# Substitutions in a minibinder against 2'-5' RNA ligase

The target is 2'-5' RNA ligase from Alphaproteobacteria.

Target sequence: MTTSTLTKPTQHSLYAMAFLDTASETLLRDFFIQRCGIRAALVCRDMHVTVYHARRPMGVADGTETIQISVPGSELRMMAMAPGGENPRDDIDPRRCSIGLRIRRADGATRALETLRRRFYGLESVRALGTRQRSDRRNSAFGARNYQPHVTVLRPGAITDPDLSKLGEALRVHVPAIAFDRFVIRNRVR

Starting binder: MRMTPEEYERFAERLIERLLAQGAELARNENGRNLVFTLPNGDYLVVIYDPRDQQAFIFFDEAER

In silico complex, binder last:
């Protein structure tokens, strides 16, 4: 039903995300709020790992699947991502970053997430092979070769100590495991 | 973080200079686009730039122990 008068390129994105189950999100929120004293407003909700992000059509429908992927707390590492924006700053500070939990590569949970991810990476590779000049679009494939799954848990400003190792050690003591129970595929067209 | 290649080159040059002056070590430099610094406290600062999407990812990572 789209008319031919809309000649501008349509941007398309797909997000495939694995969401923490309620118990895991509650455990993490309780750890940060109760044990670390972080304001609740700065602790994320709807915590998830992005499994795949594509900026072109993939031919995959929206949907939700039940999954069970568990990560031992011992396999979690703290990560601070610099905020996005149009004004790059060279005085990057973990206290101004959002905070995530990186899942170490050796764990079976990473293998399970990589399996979900390969559904999309394989599709993108087939499409790339079919379009010679577009086979090298790297953003969609970038994470497929070097996937480092992480869960964003804190908003910028949440931590006052830039030493991530201390927070990571406390988390590993108090969080025995987390688990993902939903795999969600969402298309966005602009 | 969105940056043109020219913006990224200037950003990367300033960042390298500043971090080295602060005692960080540049542990990896893949043609200016994948930088890994070891910070004085042992943690890492990682920079990944993709010029095709003009997208930089910059993050601190807890040291492996």
């Amino acid at each position: 039903m789209t008319t031919s008068t809309l000649t501008k390129p349509t941007q398309h994105s797909l997000y495939a995300m694995a969401f923490l189950d309620t118990a895991s999100e509650t455990l993490l929120r309780d750890f940060f709020i109760q044990r670390c004293g972080i304001r609740a407003a700065l602790v994320c909700r709807d915590m998830h790992v992005t499994v795949y992000h594509a900026r072109r059509p993939m031919g995959v429908a929206d949907g939700t699947e039940t999954i069970q992927i568990s990560v031992p707390g011992s396999e979690l590492r703290m990560m601070a991502m610099a905020p996005g924006g149009e004004n790059p700053r060279d005085d990057i500070d973990p206290r101004r970053c959002s905070i995530g939990l990186r899942i170490r590569r050796a764990d079976g949970a990473t293998r399970a997430l990589e399996t979900l991810r390969r559904r999309f990476y394989g599709l993108e590779s087939v499409r790339a092979l079919g379009t010679r000049q577009r086979s090298d679009r790297r953003n969609s494939a970038f994470g497929a070769r070097n996937y480092q799954p992480h869960v964003t848990v804190l908003r910028p400003g949440a931590i006052t100590d830039p030493d991530l190792s201390k927070l990571g050690e406390a988390l590993r003591v108090h969080v025995p495991a987390i688990a993902f129970d939903r795999f969600v595929i969402r298309n966005r067209v602009r | 973080m969105r940056m043109t290649p020219e913006e990224y080159e200037r950003f990367a040059e300033r960042l390298i200079e500043r971090l080295l002056a602060q005692g960080a070590e540049l542990a990896r430099n893949e043609n200016g686009r994948n930088l890994v610094f070891t910070l004085p406290n042992g943690d890492y600062l990682v920079v990944i730039y993709d010029p095709r999407d003009q997208q930089a990812f910059i993050f601190f990572d807890e040291a492996e122990r």

All structures, and all verdicts on whether binding rises, falls or holds, are computed rather than measured.

## 1. D43S+D53N+D61H

Should D43S+D53N+D61H go forward into affinity maturation?

Result: No; it is predicted to undermine binding severely, so the starting design remains the parent. In the parent, binder Asp61 forms a salt bridge with target Arg102, Asp43 hydrogen-bonds to target Ser165, and Asp53 is peripheral. The candidate cannot be placed reliably, leaving the cause uncertain.

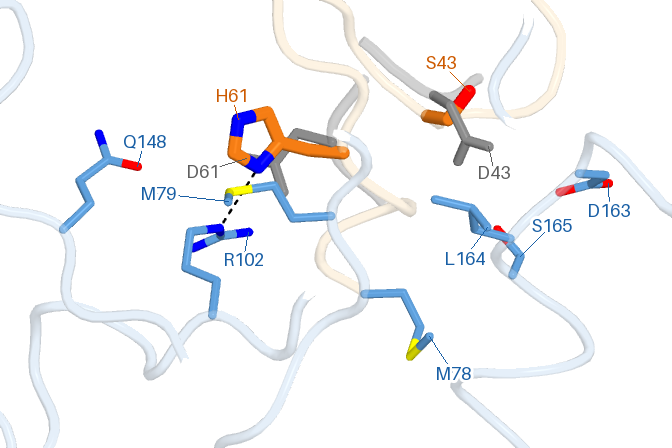
D61H and D43S near target Arg102, Asp163 and Ser165, with old side chains gray, new ones orange and target residues blue. These views use one predicted model apiece and draw its polar contacts as dashes; some don't hold up in repeat predictions, and the text doesn't count them.

## 2. L19Q+Q55E

Does L19Q+Q55E hold the target more firmly than the parent does?

Result: Yes, far more firmly in the prediction, and it becomes the parent. Binder Gln55 hydrogen-bonds to target Arg55; Glu55 makes this a salt bridge and rests against target Phe142. Binder position 19 makes no lasting contact either way, while Arg18 gains a salt bridge to target Asp90. The new charge pairs plausibly help, though neither substitution is tested alone.

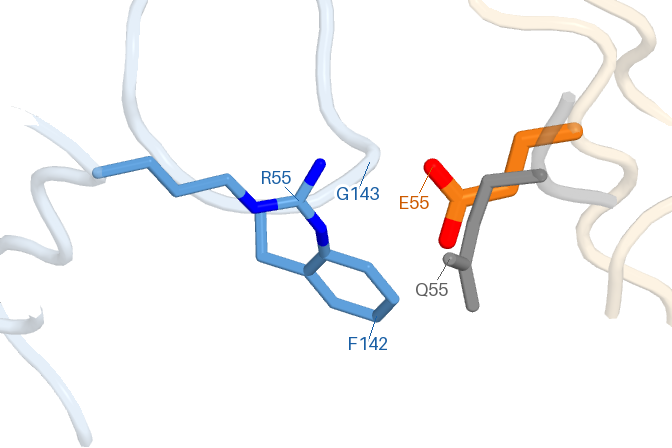
Q55E beside target Arg55 and Phe142.

## 3. R18Y+E62R

Does R18Y+E62R improve binding, or is it a liability?

Result: It is a major predicted liability, and no dependable complex emerges. In the parent, binder Arg18 pairs with target Asp90, and binder Glu62 with target Arg172. Removing one charge and reversing the other probably defeats both pairings.

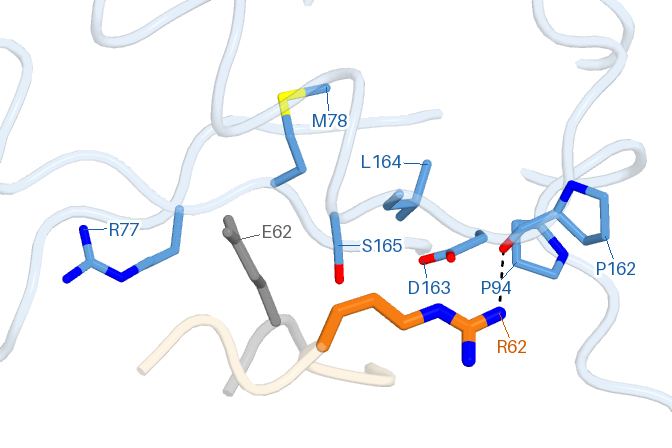
E62R near target Arg77, Met78 and Ser165.

## 4. R2K+E13R+I58V

Is R2K+E13R+I58V better, worse or a tie?

Result: Better in predicted binding, and it becomes the parent. Binder Arg2 lies near target Arg55, whereas Lys2 only grazes target Gly85, possibly easing repulsion. Binder Val58 keeps isoleucine's backbone hydrogen bond to target Ala82 and its packing against target Ala82 and Ile92. Binder position 13 stays off the interface. Hydrogen bonds also appear from binder Asn41 and Glu62 to target Asp163 and Arg102, respectively. No single substitution can take the credit.

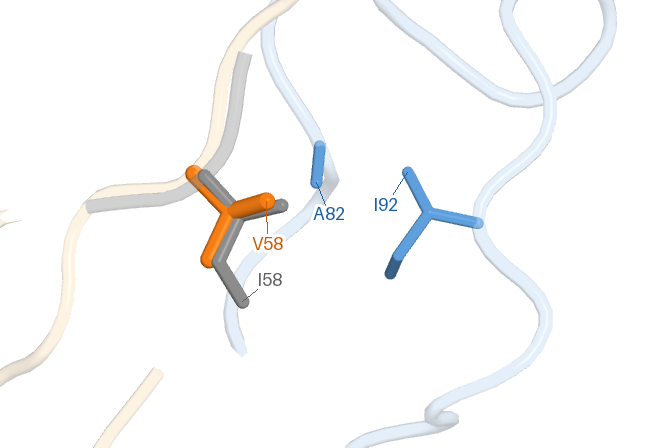
I58V beside target Ala82 and Ile92.

## 5. R18L+D61R

True or false: R18L+D61R makes a weaker binder?

Result: True; predicted binding is much weaker. In the binder's helix, Leu18 touches target Asp90 but lacks arginine's salt bridge and hydrogen bond. On its fourth strand, Arg61 puts a positive charge beside target Arg102, likely turning attraction into repulsion.

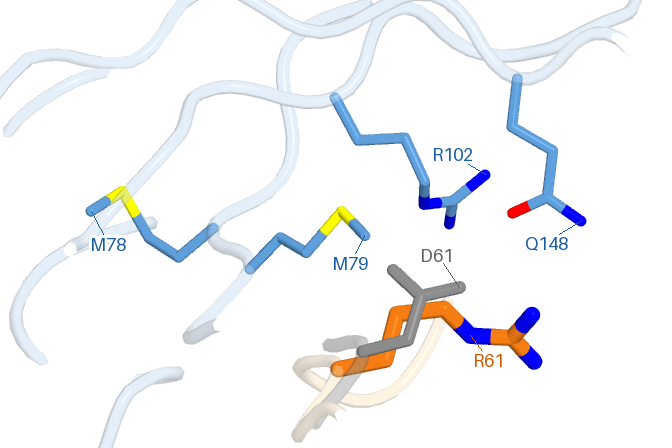
D61R near target Met79 and Arg102.

## 6. F11Q+R14I+E64K

Does F11Q+R14I+E64K bind less or more avidly than the parent?

Result: Far less avidly, as modelled. Binder Phe11 lies across the target loop of Pro88, Arg89 and Asp90, but Gln11 reaches only Pro88. Binder Ile14 loses touch with target Asp90, and Lys64 gives up the salt bridge to target Arg104. The binder shifts, perhaps because two separate patches loosen together.

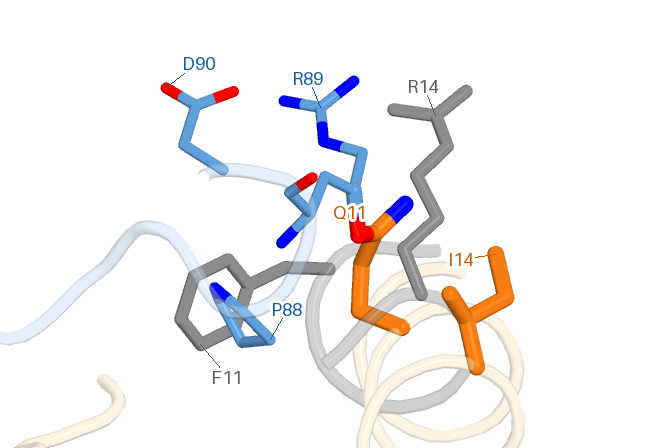
F11Q and R14I by target Pro88, Arg89 and Asp90.

## 7. R52D+D61E+E64A

Does R52D+D61E+E64A belong in an affinity-maturation round?

Result: No; it is expected to reduce binding. Binder Glu61 preserves the salt bridge to target Arg102, and position 52 remains marginal. Binder Ala64 cannot pair with target Arg104, a plausible cost, although binder Val58 also slips off target Ile92.

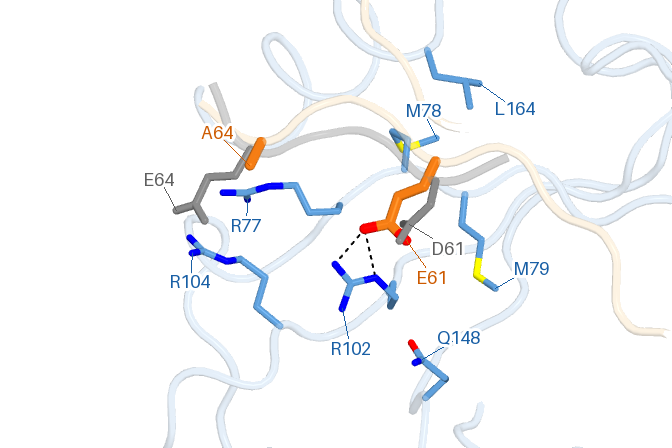
D61E and E64A near target Arg77, Arg102 and Arg104.

## 8. L45I+E55A+E62W

Is the target bound more firmly after L45I+E55A+E62W?

Result: No, far less firmly by prediction, with no trustworthy placement. The substitutions remove the acids that pair with target Arg55 and Arg172, and tryptophan may be too bulky beside target Met78. Binder Leu45 only brushes target Ile92 in the parent.

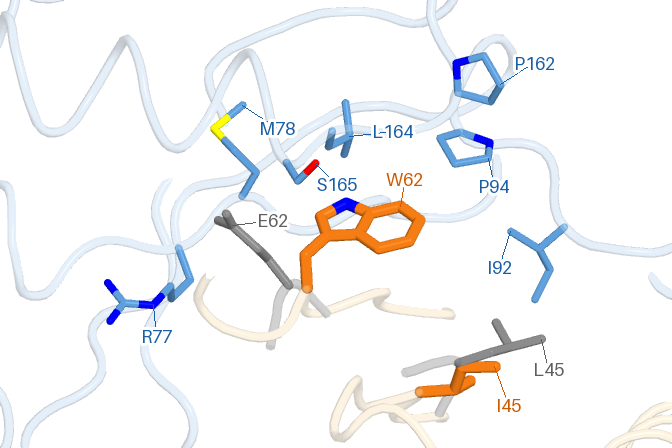
E62W and L45I near target Arg77, Met78 and Ile92.

## 9. L15A+E30H

Is L15A+E30H an improvement or a liability?

Result: A liability for predicted binding. On the binder's first strand, His30 loses glutamate's salt bridge to target Arg145. Binder Ala15 loses leucine's faint contact with target Asp90 and Ile92. The salt bridges of binder Arg18 and Glu55 also vanish, so part of the cost may be indirect.

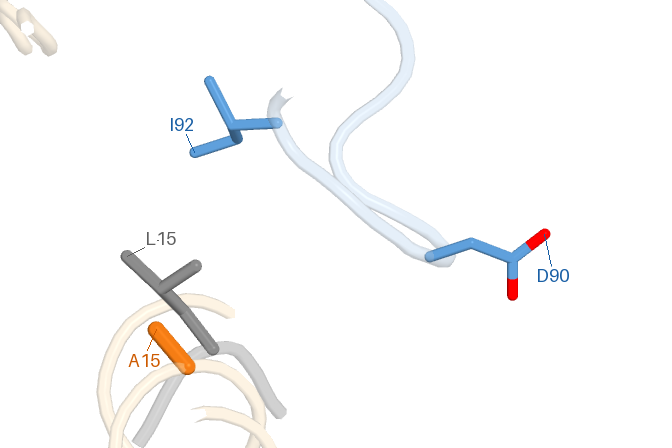
L15A near target Asp90 and Ile92.

## 10. E30Y+D50N+D61W

Which tag fits E30Y+D50N+D61W: better, worse or tie?

Result: Worse in computed binding. Binder Trp61 lies against target Met79, Arg102 and Gln148, and binder Asn50 now skims target Phe142. However, the salt bridges from binder positions 30 and 61 to target Arg145 and Arg102 are gone. Extra packing apparently cannot repay that loss.

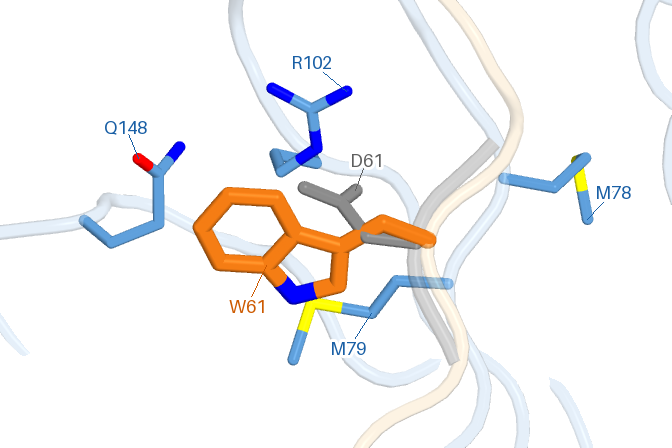
D61W among target Met79, Arg102 and Gln148.

## 11. K2R+E55D+D61N

True or false: K2R+E55D+D61N weakens binding?

Result: False; predicted binding hardly moves, and the parent is kept. The binder's shorter Asp55 loses the salt bridge to target Arg55, while Asn61 holds target Arg102 through a hydrogen bond in place of a charge pair. Binder Arg2 gains a backbone hydrogen bond with target Gly85. Gains may offset losses, but neither salt bridge appears indispensable.

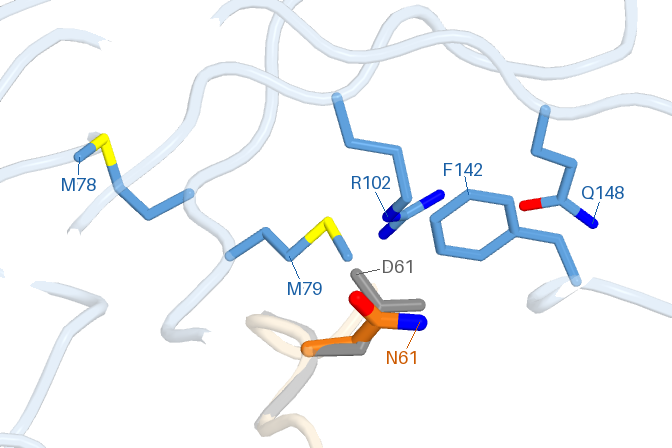
D61N near target Arg102 and Phe142.

## 12. L15R+V58I+E64Q

Is the target bound less or more avidly by L15R+V58I+E64Q?

Result: Much less avidly, the prediction suggests. Binder Arg15 reaches the backbone of target Pro88, but the binder moves, Ile58 loses the backbone bond to target Ala82, and Gln64 lacks the salt bridge to target Arg104. Ile58 makes that backbone bond in the starting design, so isoleucine alone is an unlikely explanation.

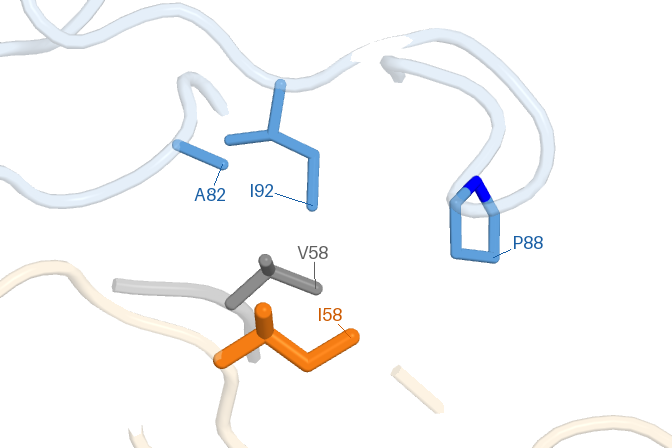
V58I near target Ala82, Pro88 and Ile92.

## 13. R18N+F60L

Should affinity maturation include R18N+F60L?

Result: No; modelled binding falls sharply. Binder Phe60 nestles among target Ala80, Ile92, Asp93, Pro94 and Cys97. Leu60 keeps the backbone bond to target Ala80 but packs only against Ile92, suggesting that it underfills the site. Binder Asn18 hydrogen-bonds to target Asp90 without arginine's salt bridge, and the binder changes position.

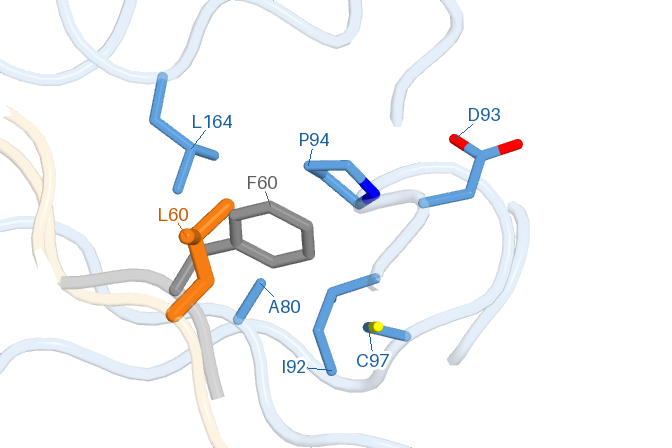
F60L among target Ala80, Ile92, Pro94 and Cys97.

## 14. D43T+F59N+A63V

Does D43T+F59N+A63V give a firmer grip than the parent?

Result: No, the predicted grip is far looser. Binder Phe59 covers target Met79 and Met81, whereas the small, polar Asn59 reaches only Met79, probably a poor match for this greasy surface. Binder position 63 stays peripheral, and Thr43 removes a like charge near target Asp163 without rescuing the candidate.

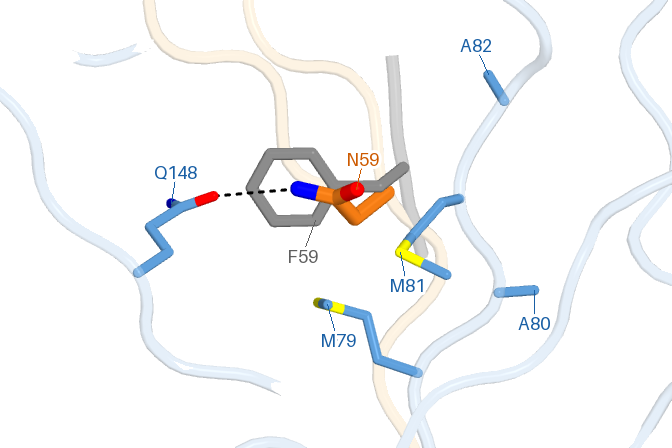
F59N beside target Met79 and Met81.

## 15. R14N+E62A

Does R14N+E62A help binding or hinder it?

Result: It is predicted to hinder binding greatly. Binder Asn14 still touches target Asp90. Binder Ala62 keeps the backbone pairing with target Met78 but loses glutamate's additional hydrogen bond there, its packing against target Arg77 and its salt bridge to target Arg172. This suggests that the side chain matters beyond the backbone pairing.

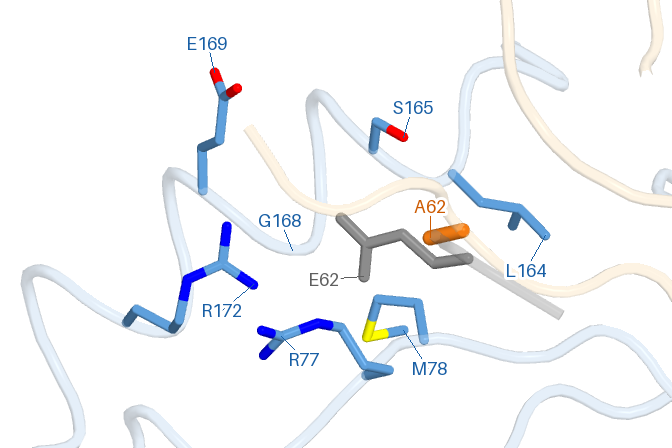
E62A near target Arg77, Met78 and Arg172.

## The best design and what the target wants

Candidate 4 is best overall. It carries R2K+E13R+L19Q+Q55E+I58V and is predicted to bind far better than the start.

Final binder: MKMTPEEYERFARRLIERQLAQGAELARNENGRNLVFTLPNGDYLVVIYDPRDQEAFVFFDEAER

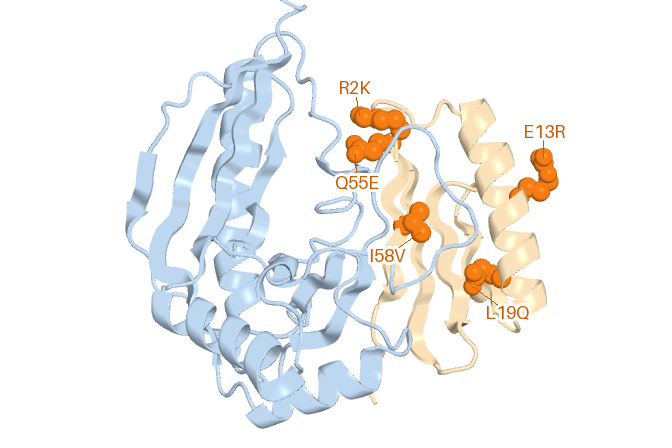
The final complex, with the target pale blue, the binder pale orange and side chains that differ from the start as orange spheres.

Because substitutions come in groups, preferences at single positions are inferences. The predictions favor a binder whose backbone at positions 58, 60 and 62 pairs with target Ala82, Ala80 and Met78. Along this stretch they favor a compact hydrophobe such as Val58, Phe59 over the target's methionines, and Phe60 against target Ile92 and Pro94. From the binder's helix, aromatic Phe11 and positive Arg18 hold the target loop around Asp90.

Around this core, the predictions favor binder acids facing target arginines: Glu62 with Arg172, Glu64 with Arg104, Glu30 with Arg145, Glu55 with Arg55 and Asp61 with Arg102. The last two allow some latitude, since binder Asp55 and Asn61 are tolerated alongside K2R. The predictions disfavor positive charges at binder positions 61, 62 and 64, smaller replacements for the three interface phenylalanines, and loss of binder Arg18 or Glu62.